User: The target is a DUF6314 domain-containing protein from Cryptosporangium, possibly just one domain of it, and the binder is a nanobody. Where do they meet?

Target: MNPYDLVGEWELARRVVDQATGVHGRVSGDLRVSAETEGLVFAESGVLLWEGHRLPVSRVSRLRSVDGEWWMLFEDGRPFHPWRPGVPVVHPCGADTYDGLVDVDQDGRRMRTLWDVHGPAKSQRLITRFTRRGGFRQIG

Starting nanobody: EVQLVESGGGLVQPGRSLTLSCAASGFTWSIYSMGWYRQAPGKQRELVAAIAGDKTDYADSVKGRFTISRDNAKNSIYLQMNSLRPEDTALYYCAAIIAAIMISYWGQGTQVTVSS

Folding the sequences together gives this model.
Amino acid sequence: MNPYDLVGEWELARRVVDQATGVHGRVSGDLRVSAETEGLVFAESGVLLWEGHRLPVSRVSRLRSVDGEWWMLFEDGRPFHPWRPGVPVVHPCGADTYDGLVDVDQDGRRMRTLWDVHGPAKSQRLITRFTRRGGFRQIG
Amino acid sequence: EVQLVESGGGLVQPGRSLTLSCAASGFTWSIYSMGWYRQAPGKQRELVAAIAGDKTDYADSVKGRFTISRDNAKNSIYLQMNSLRPEDTALYYCAAIIAAIMISYWGQGTQVTVSS
């Protein structure tokens, strides 16, 4: 699937589980994917429910082609992971390891991510679902 | 190593103002949300104000009096507290949530005391 096919508006639902404490968090909100000169911008905005608190949250990520390979980058341009839907990826970060999987449905209307975070002081699982807003699939 | 360092607390008279600052360092990830919490003796910790991107949220008890702001270049947040009341007396904590891992990091707190 061409990454530019992802441009559009998406509903975001994320679950966060702290596996050491059993505490759960949920995010509901939006993802806007837009094109820019050198790739795509992924802008998340929403509300986190965590331990009885309701907090505004946002994140910007960038998807860029680097030497013929697509990479998800943090907002400041540091590399996060290669964009390889269906293929496990790993991001080492200090003493922590982030194991990720991105899944994009063949019709391009749903995406999912799974991140498992392991480190000396943390163990968390993040499950995110994105559903494209307001469209009909074209059969054919 | 992640650190959150609060400053700006003190003793003030009712009706006066204070500005709290919180500097964040050691993050290797984007900060998802930052905020101020407070805890008075014998009471539960409560959210005062939170900020993410251009969105803010405030506890009802401080709306119109307190303003949260952020300097993204310095990974710092500020709490402007106007028209202070004795019931605002508390230990004020800075907190951050990291987008990829949803972990809360907390500062050591800065004391605000509002009394005659």

Reply: The site lies mostly on the target's strands, including the stretch from Leu55 to Val60, with Phe74 and Arg78 contributed by a loop. Numbering is sequential along each chain, not an antibody scheme. All structures and outcomes here are computed rather than measured, so treat them as plausible estimates.

User: What does Trp29→Ile do in the binder's CDR1?

Reply: Predicted affinity falls sharply. Trp29 rests against the target's Phe74, His91, Cys93 and Tyr98, and with isoleucine the nanobody cannot be placed reliably. This largely aromatic patch probably needs a broad ring that a short, branched side chain cannot replace.

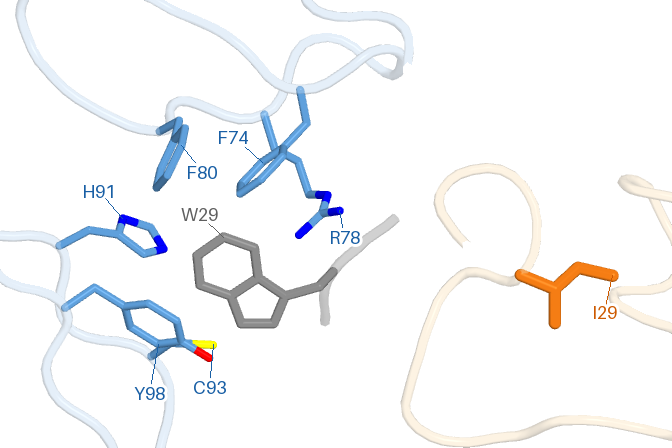
Trp29→Ile laid onto the earlier pose near target Phe74, His91 and Tyr98, with the old side chain gray, the new one orange and target residues blue. Each close-up shows one of several predicted models, with close polar atoms joined by dashes; some don't hold up in repeat predictions, and the text doesn't count them.

User: And Tyr32→His, in the same loop?

Reply: This also brings a large fall in predicted affinity. Tyr32 hydrogen-bonds to target Arg14, lies against Val27, Val57, Ser58 and Arg59, and pairs backbone to backbone with Ser58. The histidine variant has no dependable placement, perhaps because its smaller ring cannot both fill that space and reach Arg14.

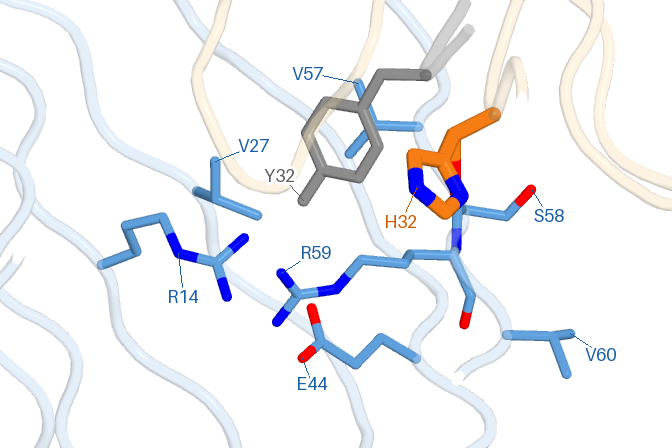
Tyr32→His with target Arg14, Val27, Val57, Ser58 and Arg59.

User: What about Ser30→Trp?

Reply: Predicted affinity rises greatly, making this the best design so far. Serine only grazes target Phe74, whereas tryptophan lies against Arg59, Phe74 and Phe80 and hydrogen-bonds to the backbone of Val60. Covering that surface apparently far outweighs a loosened contact between binder Ala99 and target Arg59.

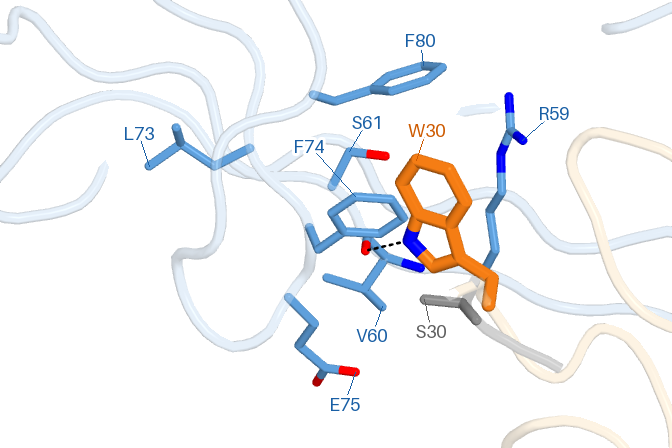
Ser30→Trp with target Arg59, Val60, Phe74 and Phe80.

User: With Trp30 carried forward, how does Tyr32→His fare?

Reply: Again predicted affinity falls steeply. Tyrosine's contacts with target Arg14 and the strand around Ser58 give way to an uncertain binding position, so Trp30 does not appear to make Tyr32 dispensable.

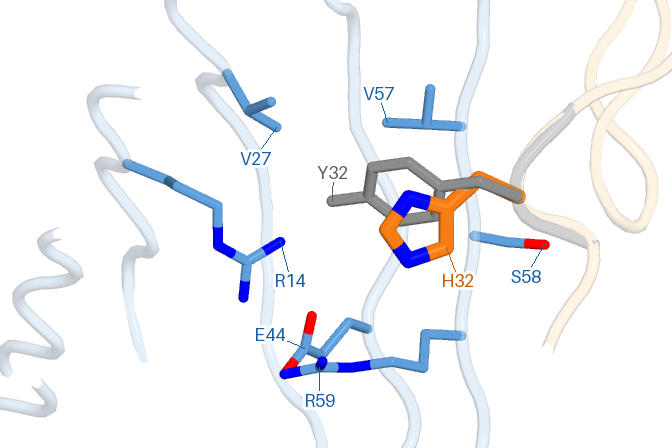
Tyr32→His beside target Arg14, Val27 and Ser58.

User: What happens next door with Ser33→Phe?

Reply: The variant suffers a large drop in predicted affinity. Ser33 hydrogen-bonds to the backbone of target Pro56, while the phenylalanine variant finds no convincing fit. The ring lacks a hydroxyl and may also be too bulky so near the strand.

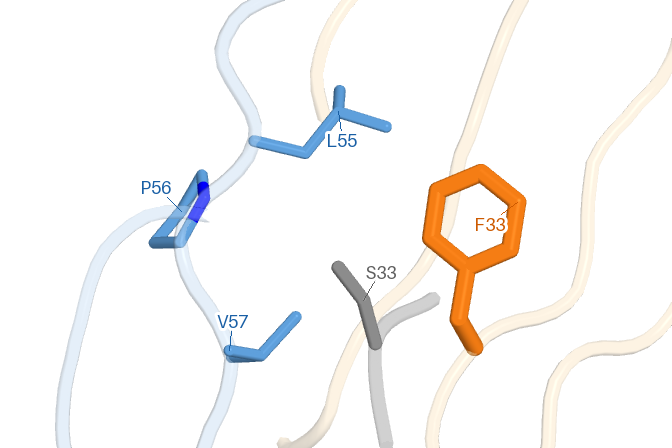
Ser33→Phe with target Leu55, Pro56 and Val57.

User: How about Ala99→Phe in CDR3?

Reply: Predicted affinity rises, and Phe99 joins Trp30 in the best design so far. Alanine just brushes target Arg59, but phenylalanine settles against Arg14, Arg59 and Leu126, plausibly because a ring suits both leucine and arginine's flat end. Nearby, a backbone hydrogen bond to target Gln124 passes from binder Met102 to Ile101, which loses contact with target Val117.

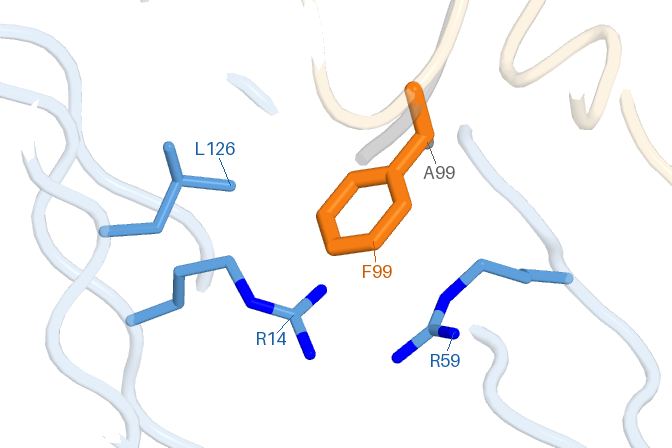
Ala99→Phe with target Arg14, Arg59 and Leu126.

User: And Lys55→Asn in CDR2?

Reply: Predicted affinity is about the same, so Lys55 stays. Lysine leans on target Ser45, while asparagine only skims Ser45 and Pro56. That contact seems to contribute little.

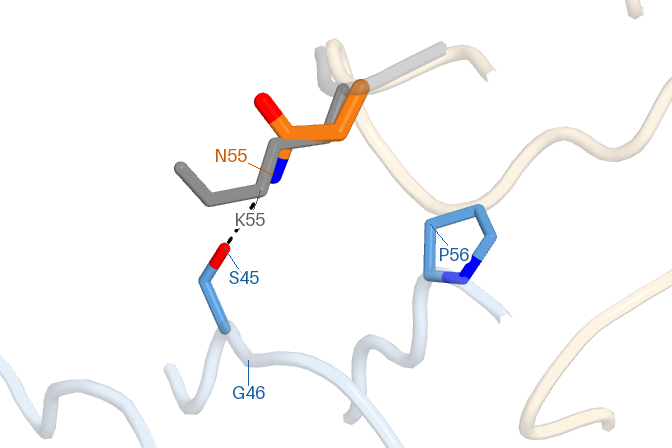
Lys55→Asn with target Ser45, Gly46 and Pro56.

User: What does Phe99→Pro do?

Reply: It lowers predicted affinity, and Phe99 is kept. In place of the ring's contacts with target Arg14, Arg59 and Leu126, proline makes only glancing ones with Val16, Arg59 and Leu126. Binder Trp29 also loses target Cys93. Like alanine, proline is probably too small to span this surface.

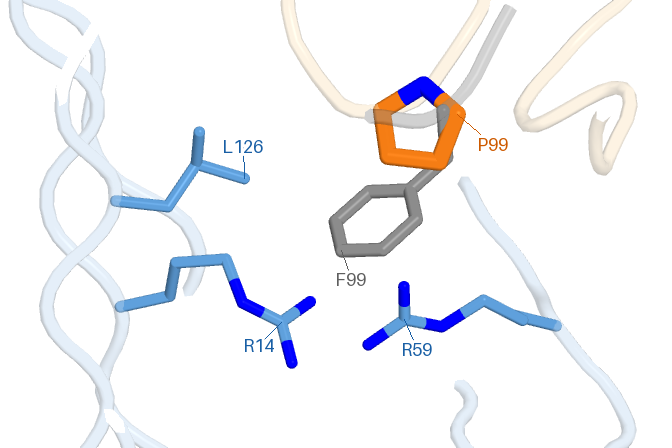
Phe99→Pro with target Arg14, Arg59 and Leu126.

User: What about Thr56→Val in CDR2?

Reply: There is little change in predicted affinity, and the mutation is not kept. Thr56 hardly reaches target Pro56 and valine makes no consistent contact, so the lost hydroxyl seems unimportant to the interface.

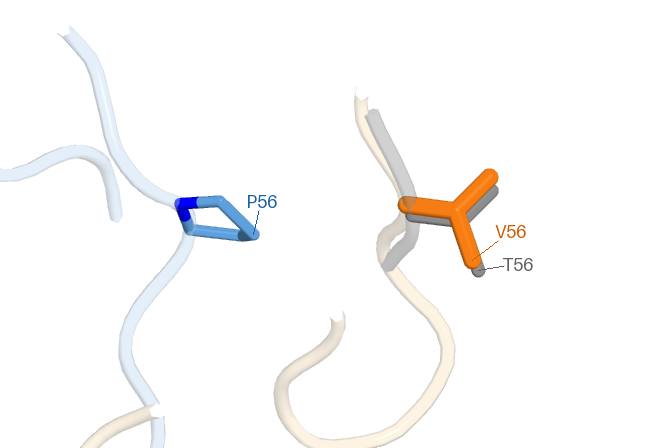
Thr56→Val with target Pro56.

User: And Trp30→Ser?

Reply: Predicted affinity falls far below that of the best design so far. Serine merely brushes target Arg59, Val60 and Phe74, giving up tryptophan's contact with Phe80 and its hydrogen bond to Val60. Binder Trp29 also loses target His91, and binder Ala52 loses target Ser58, suggesting that Trp30 helps seat other parts of the interface.

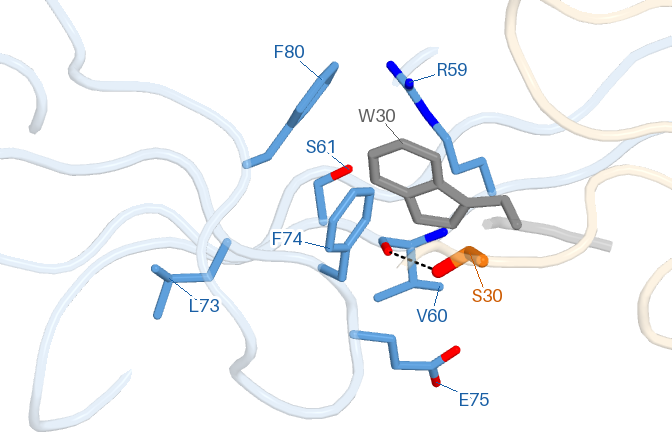
Trp30→Ser with target Arg59, Val60, Phe74 and Phe80.

User: How does Tyr32→Asp compare?

Reply: Predicted affinity falls, so Tyr32 remains. Aspartate keeps the contact with target Val57 and the backbone pairing with Ser58, and forms a salt bridge with Arg59, but loses Arg14 and Val27. Binder Phe99 trades target Arg59 and Leu126 for Val16, Gly25 and Arg26, and binder Trp29 loses target Cys93. The charge pair apparently cannot make up for the missing ring and these shifts.

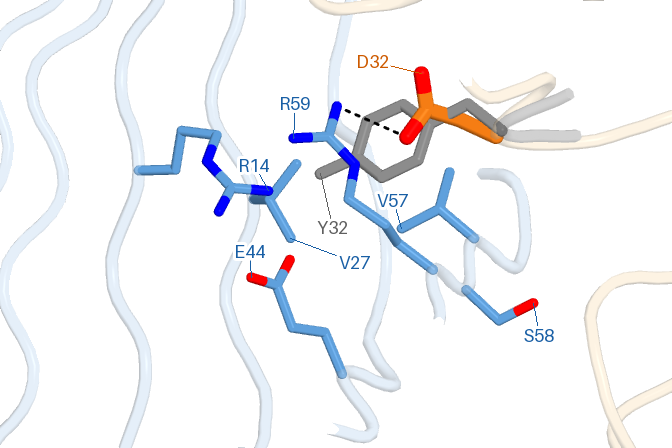
Tyr32→Asp with target Arg14, Val57, Ser58 and Arg59.

User: What comes of Thr28→Asp in CDR1?

Reply: Predicted affinity holds roughly steady, and Thr28 stays. Either residue hydrogen-bonds to target Arg78 through its own backbone, which may explain the tolerance. Aspartate adds a contact with target Cys93, while binder Ile101 loses one with target Tyr98.

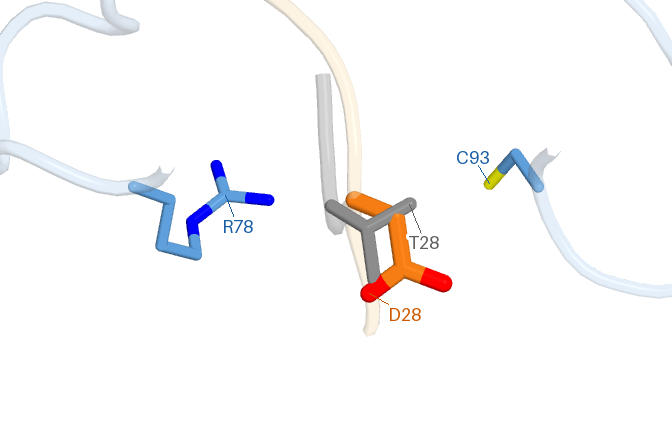
Thr28→Asp with target Arg78 and Cys93.

User: And Thr56→Trp?

Reply: This leaves predicted affinity essentially unchanged, so threonine is retained. Despite its size, tryptophan only grazes target Pro56, as threonine does. The position probably lies at the rim, where bulk finds little to cover.

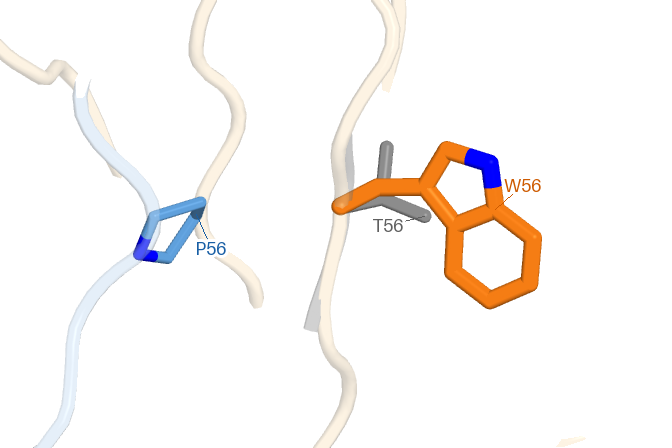
Thr56→Trp with target Pro56.

User: What does Ile101→Pro do in CDR3?

Reply: It raises predicted affinity and becomes part of the best design so far. Isoleucine touches target Tyr98 and Lys122, with a backbone hydrogen bond to Gln124, whereas proline nestles against Tyr98, Val117 and Gln124. Binder Met102 regains its backbone hydrogen bond to target Gln124, and binder Ala100 now meets target Leu126. Proline's rigid ring may hold the loop in a shape that fits these strands.

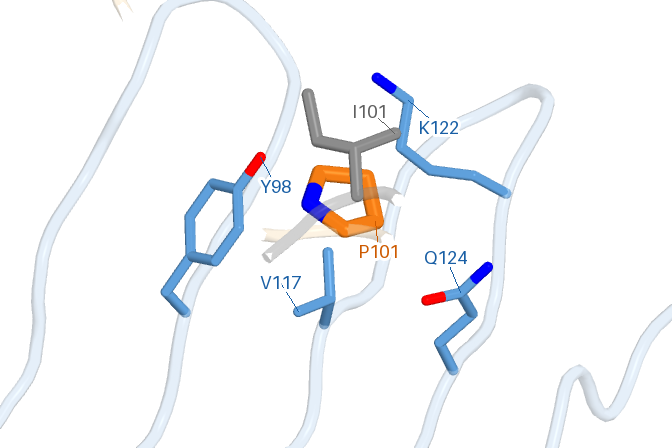
Ile101→Pro with target Tyr98, Val117, Lys122 and Gln124.

User: How about Ala50→Val in CDR2?

Reply: Predicted affinity falls, and Ala50 is kept. Both side chains sit against target Pro56, but with valine the binder's framework Leu47 loses contact with target Leu55. The extra bulk may push that strand away.

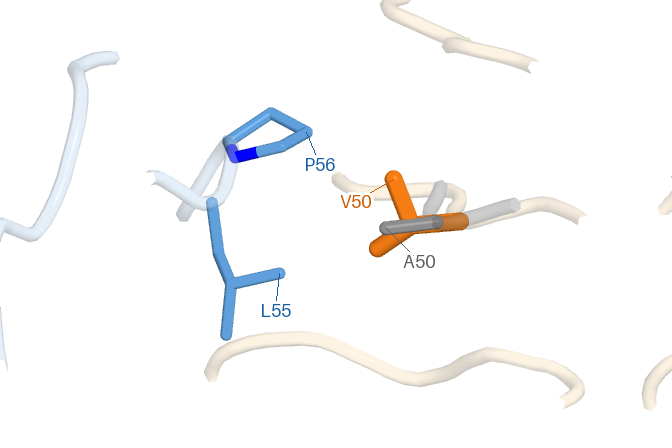
Ala50→Val with target Leu55 and Pro56.

User: Which design is best overall?

Reply: The variant carrying Ser30→Trp/Ala99→Phe/Ile101→Pro, whose predicted affinity is far above the start's and whose interface is modelled with confidence.

Its sequence: EVQLVESGGGLVQPGRSLTLSCAASGFTWWIYSMGWYRQAPGKQRELVAAIAGDKTDYADSVKGRFTISRDNAKNSIYLQMNSLRPEDTALYYCAAIIFAPMISYWGQGTQVTVSS

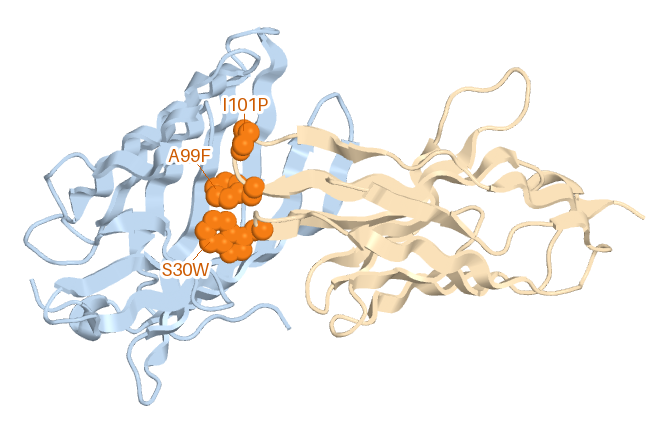
The whole final complex, with the target pale blue, the binder pale orange and the side chains of Trp30, Phe99 and Pro101 as orange spheres.

User: So what does this target want from a binder?

Reply: The predictions favor large aromatics in CDR1: Trp29 and Trp30 over the target's patch around Phe74 and Phe80, and Tyr32 reaching target Arg14 while pairing with the strand at Ser58. In CDR3 they favor phenylalanine at 99, against the target's Arg14, Arg59 and Leu126, and proline at 101, against its Tyr98, Val117 and Gln124. Beside target Pro56 they prefer small binder residues, Ser33 and Ala50.

They argue against adding bulk at binder positions 33 and 50, shrinking the aromatics at 29, 30, 32 and 99, or trading Tyr32 for a salt bridge. The mutations tried at binder positions 28, 55 and 56 make little predicted difference.